The target was a DUF192 domain-containing protein from Selenomonas.

Target sequence: MRLLRTARGDVIRVEVADSFLRRFRGLMLRRALPADGGLLLAPCASIHMCFMRFAIDAVYLDDDCRILKIAPHLLPWLGLSCCRGAWGCLELPAGAAARLGLAVGERLSEDA

Starting minibinder sequence: MEGLSPEERREYRRERRVEILRLLRESLARSRAAALARARGMSDPEAGDEWIALKEAAWAAFLEQMKREIDEEDRREEEADQ

Computed backbone of the complex, before any changes:
Amino acid sequence: MRLLRTARGDVIRVEVADSFLRRFRGLMLRRALPADGGLLLAPCASIHMCFMRFAIDAVYLDDDCRILKIAPHLLPWLGLSCCRGAWGCLELPAGAAARLGLAVGERLSEDA
Amino acid sequence: MEGLSPEERREYRRERRVEILRLLRESLARSRAAALARARGMSDPEAGDEWIALKEAAWAAFLEQMKREIDEEDRREEEADQ
Repeated sequence: MRLLRTARGDVIRVEVADSFLRRFRGLMLRRALPADGGLLLAPCASIHMCFMRFAIDAVYLDDDCRILKIAPHLLPWLGLSCCRGAWGCLELPAGAAARLGLAVGERLSEDA
Repeated sequence: MEGLSPEERREYRRERRVEILRLLRESLARSRAAALARARGMSDPEAGDEWIALKEAAWAAFLEQMKREIDEEDRREEEADQ
């Protein structure tokens, strides 16, 4: 469990996955991500929704945790997104990127 | 799990592999059905065909990556049992 902070001080409680298999196990039977939670998949430059029962927002990060791309509301079963050059992808509940005011270029801070 | 013999842990991993692949195949089947339904709703049949082709390529690549990761995880756990 790690904590990421937005520039406005919001906190995201992040589970980390270092492979697609760990992502699959972390998400395959869930109905939702926690409202203040997320899953960070790293390394990762693409997201496939083929086993997901709920929508997510995908926030692609470089290796300084700067937002490169936001793919909002990836549909269950159908969503597919990628971001060339991304170090990782932060997956949030659908709508959370807008609620938190996240924007391309913003750098998230990590509390160790 | 820590009370299992090395052979019992190998059998557990075999069963785990079968179950993961079964769940993955079920999920891919649901995703395919949804993709086909969406393609039928598109007004441009060529756009629907292209979208299905993209999904099929993505599914194939994803399945291959998952198999590699399962094999690697099983290998690492087998080595740790040594």

Every structure and effect reported here was predicted by computer, not measured.

## Candidate 1: positions 35 and 58

A to V at position 35 with A to Q at position 58 was predicted to be detrimental to binding relative to the starting design, the first reference. Binder A35 had grazed target L78, and A58 had rested on target L80. Glutamine may have suited that leucine poorly, but the candidate could not be placed reliably.

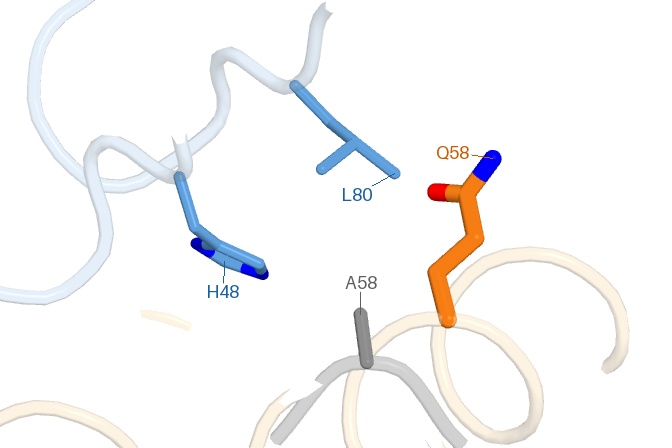
A to Q at position 58, with the old side chain gray, the new one orange, and target H48 and L80 blue. Dashes in these pictures mark polar contacts in a single prediction; some don't hold up in repeat predictions, and the text doesn't count them.

## Candidate 2: position 70

Introducing I to V at position 70 gave looser predicted binding. Binder I70 had packed against target L21. No dependable pose emerged, but the shorter valine plausibly covered less of that leucine.

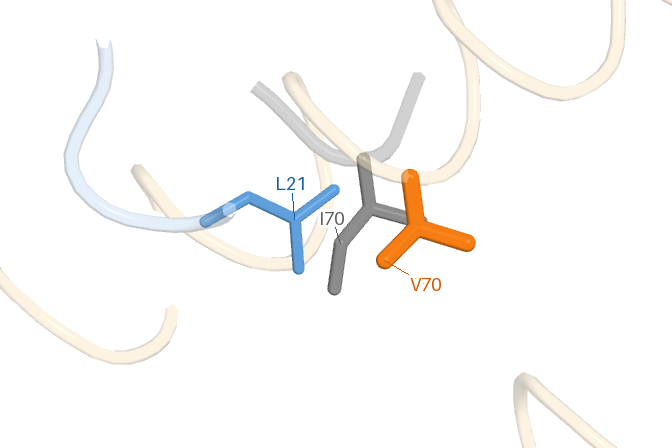
I to V at position 70, beside target L21.

## Candidate 3: positions 6 and 53

Changing P to A at position 6 and A to R at position 53 decreased the binder's predicted affinity. Neither original residue had touched the target consistently, and the new pose was uncertain, so contacts did not explain the loss.

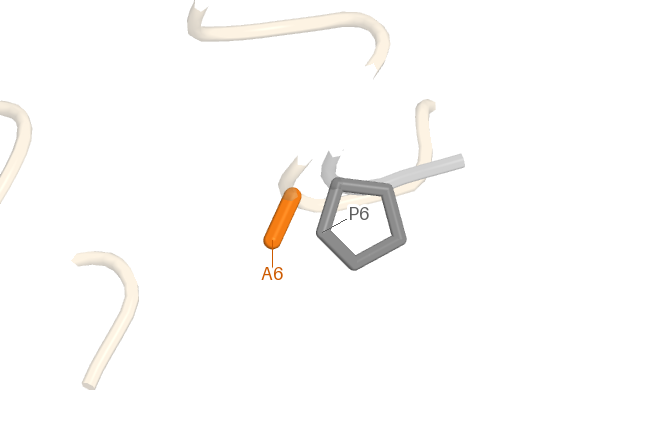
P to A at position 6, with no target residue near enough to draw.

## Candidate 4: position 31

S to W at position 31 was expected to harm binding. Binder S31 had nestled against target C50 and W77, hydrogen bonding to the W77 backbone. Tryptophan was probably too bulky for that spot, though its placement remained unresolved.

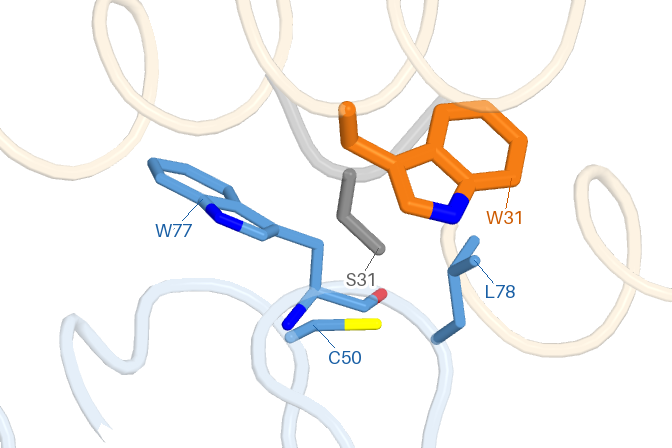
S to W at position 31, among target C50, W77 and L78.

## Candidate 5: positions 20 and 34

With I to W at position 20 and A to W at position 34, modelled binding loosened. Binder I20 had contacted target L21 and F24, and A34 had met target L78. Either large ring could have crowded these hydrophobic contacts, but there was no reliable pose to check.

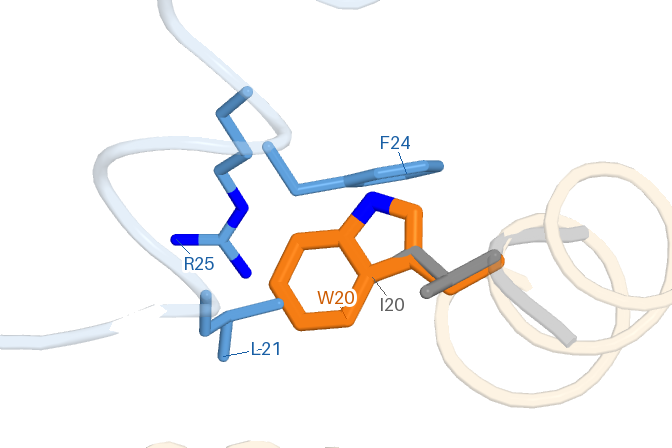
I to W at position 20, laid onto the reference pose near target L21, F24 and R25.

## Candidate 6: position 65

The Q to A mutation at position 65 lowered computed affinity. Binder Q65 had lain against target F20. The candidate's geometry was uncertain, but alanine presumably left more of that ring uncovered.

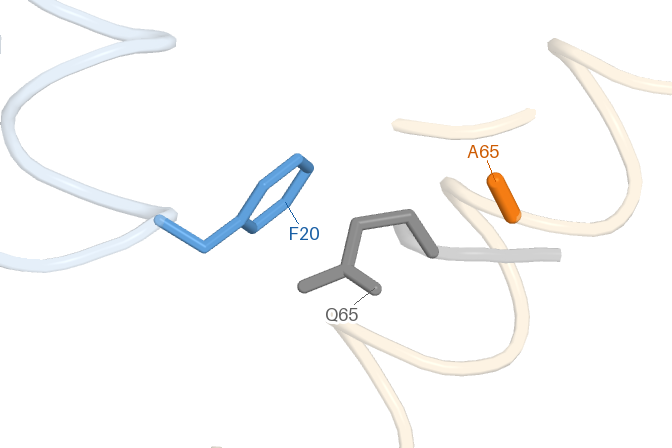
Q to A at position 65, beside target F20.

## Candidate 7: positions 55 and 70

K to E at position 55 with I to Y at position 70 was predicted to impair binding. Binder K55 had touched target L78 and hydrogen bonded to its backbone, while I70 had met target L21. Glutamate cannot replace lysine as a hydrogen bond donor, and tyrosine may have been too broad, but the unsettled pose confirmed neither explanation.

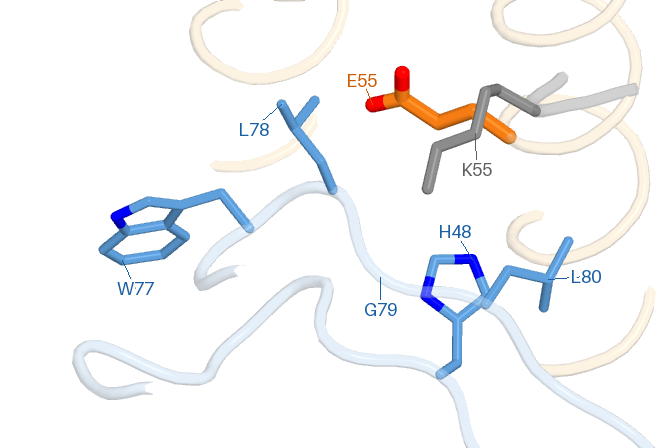
K to E at position 55, laid onto the reference pose near target H48, W77, L78, G79 and L80.

## Candidate 8: position 55

Introducing K to H at position 55 gave far tighter predicted binding. Binder H55 kept the hydrogen bond to the target L78 backbone and shifted its packing from L78 to target L80. The compact ring probably combined hydrogen bonding and packing better than flexible lysine. Although binder I20 lost its contact with target F24, this candidate became the reference.

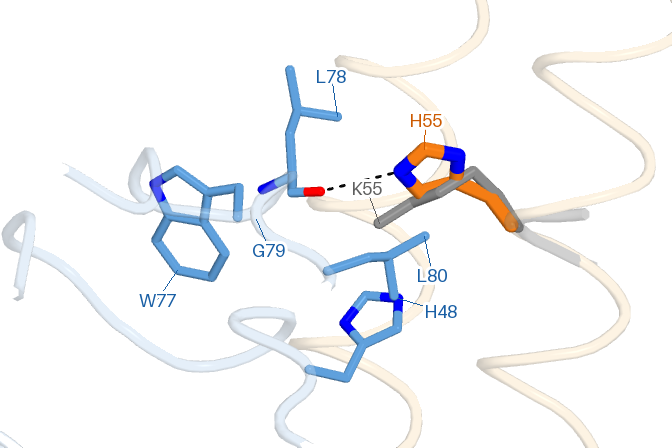
K to H at position 55, with target H48, W77, L78, G79 and L80.

## Candidate 9: positions 24 and 30

Changing L to M at position 24 and R to P at position 30 sharply decreased predicted affinity. Binder L24 had packed against target F24, and R30 against target W77. Proline may have disrupted the first helix, but the complex was poorly defined and neither mutation was isolated.

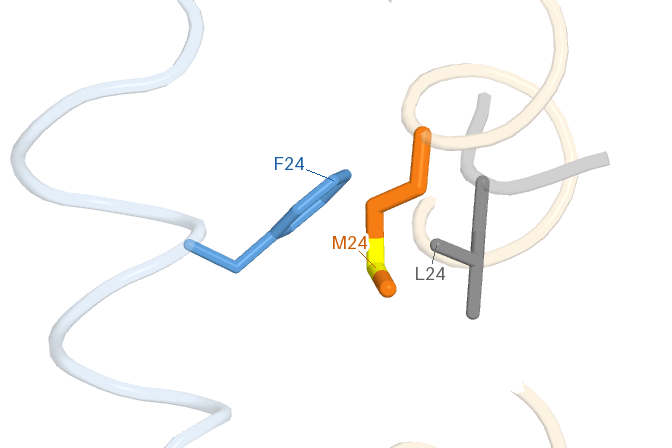
L to M at position 24, laid onto the reference pose beside target F24.

## Candidate 10: positions 16 and 73

R to W at position 16 with E to F at position 73 was expected to be highly detrimental to binding. Binder R16 had sat near the like charge of target R25, whereas E73 had formed a salt bridge with R25 and touched target L21. No trustworthy pose resulted. Losing the bridge may have outweighed any relief from repulsion.

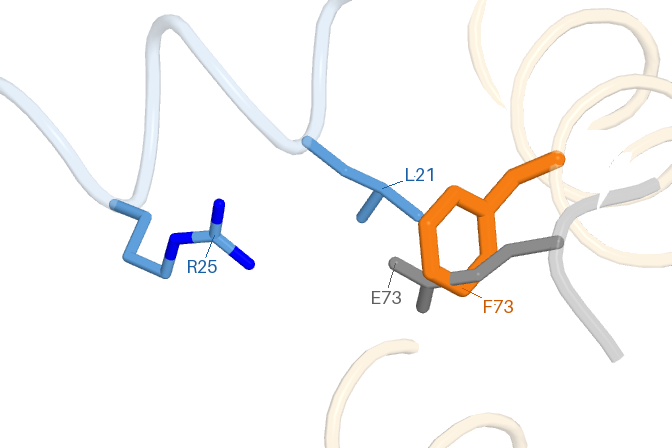
E to F at position 73, near target L21 and R25.

## Candidate 11: positions 20 and 58

With I to V at position 20 and A to K at position 58, modelled binding became much looser. Binder I20 had contacted target L21, and A58 target L80. The new contacts were uncertain. As in candidate 1, a long polar residue may have fitted poorly against L80, though both candidates carried a second mutation.

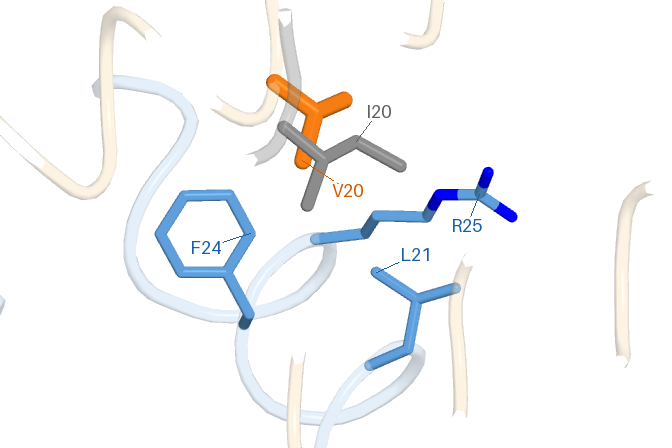
I to V at position 20, near target L21, F24 and R25.

## Candidate 12: position 30

The R to V mutation at position 30 greatly reduced computed affinity. Binder R30 had lain against target W77, despite the nearby positive charge of target R53. The candidate lacked a clear pose, but short, branched valine could have both lost that packing and weakened the helix.

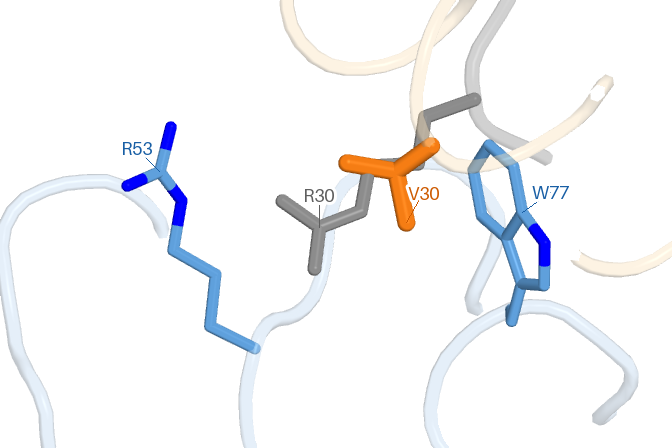
R to V at position 30, with target R53 and W77.

## Candidate 13: position 20

I to M at position 20 was predicted to be roughly neutral for binding. Binder M20 reached target F24 and R25 in addition to L21. Meanwhile, binder F62 lost its packing with target F20, as did binder E73 with target L21, perhaps cancelling the gain. The reference was kept.

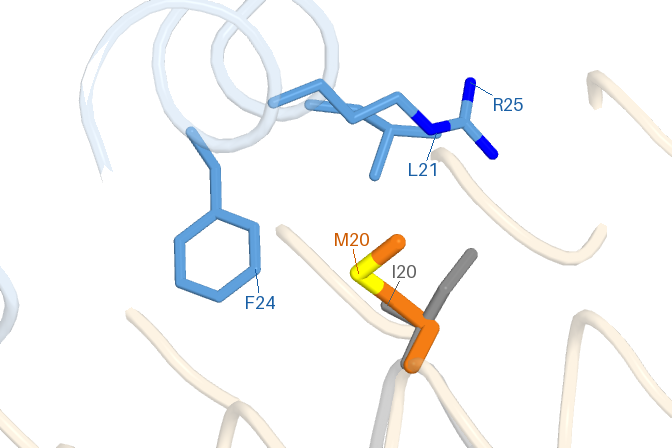
I to M at position 20, near target L21, F24 and R25.

## Candidate 14: positions 66 and 73

Introducing M to I at position 66 and E to Y at position 73 gave far looser predicted binding. Binder M66 had spanned target F20, L21 and F24, and E73 had paired with target R25. A poorer hydrophobic fit or the missing charge could have been responsible, but the binder's placement was too doubtful to tell.

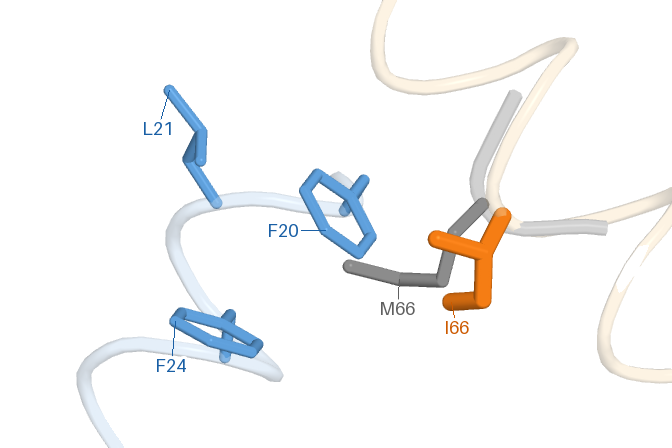
M to I at position 66, among target F20, L21 and F24.

## Candidate 15: positions 20 and 35

Changing I to T at position 20 and A to V at position 35 increased predicted affinity. Binder T20 traded packing against target L21 for a hydrogen bond to target R25, while V35 pressed against target L78, which alanine had only brushed. Either could have helped, and both joined H55 in the new reference. Valine's presence here suggested that glutamine had been the liability in candidate 1, although the backgrounds differed.

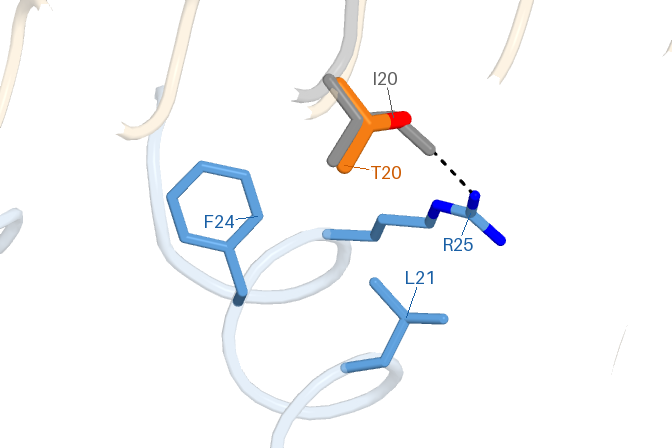
I to T at position 20, near target L21, F24 and R25.

## Candidate 16: position 73

E to L at position 73 was expected to weaken binding relative to the reference. Binder E73 had formed a salt bridge with target R25, whereas leucine only skimmed target L21 and R25. Together with candidates 10 and 14, this suggested that the negative charge was worth more here than hydrophobic bulk.

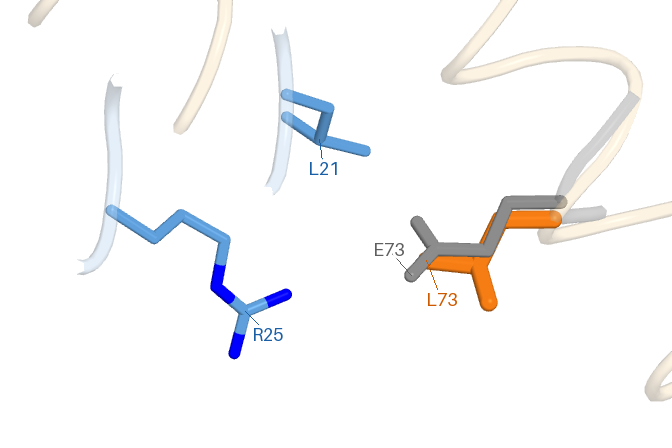
E to L at position 73, near target L21 and R25.

## Candidate 17: positions 59 and 70

With W to D at position 59 and I to M at position 70, modelled binding tightened. Binder W59 had made only glancing contact with target C50 in the reference, whereas D59 hydrogen bonded to target H48. Binder M70 preserved the packing against target L21. The new hydrogen bond was a plausible cause, but the mutations were not tested separately. Both were kept.

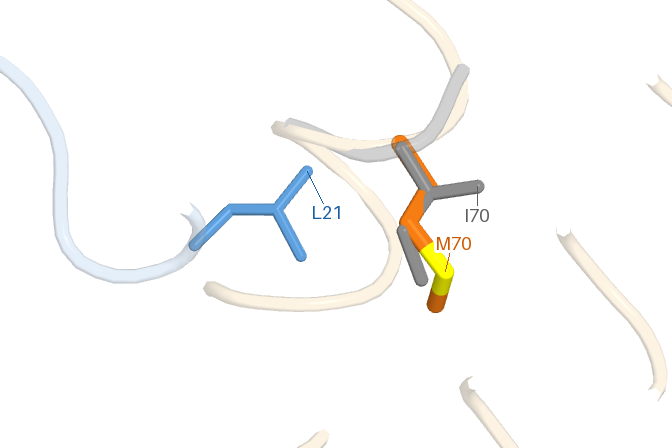
I to M at position 70, beside target L21.

## What the target wanted

Candidate 17 was the best overall, with far stronger predicted binding than the start. It carried T20, V35, H55, D59 and M70.

Final sequence: MEGLSPEERREYRRERRVETLRLLRESLARSRAAVLARARGMSDPEAGDEWIALHEAADAAFLEQMKREMDEEDRREEEADQ

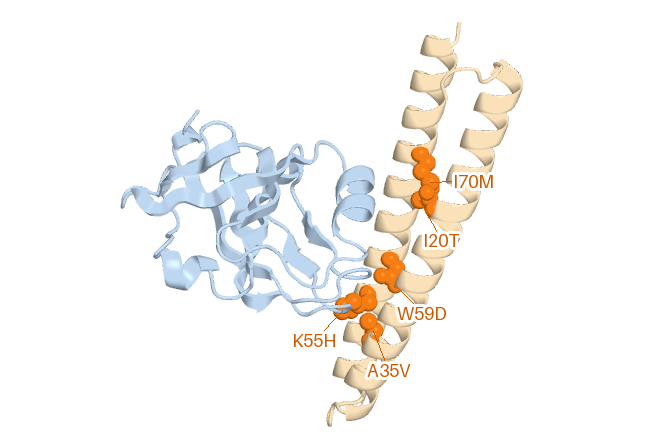
The final complex, with the target pale blue, the binder pale orange, and side chains that differ from the start as orange spheres.

The predictions favored hydrophobic cover for target F20, L21 and F24, supplied by binder L23, L24, M66 and M70, with Q65 also lying against F20. Two binder glutamates bordered this patch: E69 hydrogen bonded to the backbone of target F20 and L21, and E73 paired with target R25. Binder position 20 tolerated isoleucine, methionine or threonine, and the T20 hydrogen bond did not persist in the final model.

Along the target's loops, binder S27, L28 and F62 covered target C50 and F51. The predictions favored long R30 and small S31 against target W77, and compact A34 and V35 against target L78. Histidine at binder position 55, engaging the target L78 backbone and L80, gave the only gain traced to a single mutation. Binder D59 offered target H48 a polar partner.

The predictions disfavored tryptophan at binder position 31, shorter side chains at 30, 65 and 70, and loss of the acid at 73. Paired mutations argued more tentatively against tryptophan at 20 or 34, proline at 30, glutamate at 55, and long polar side chains at 58.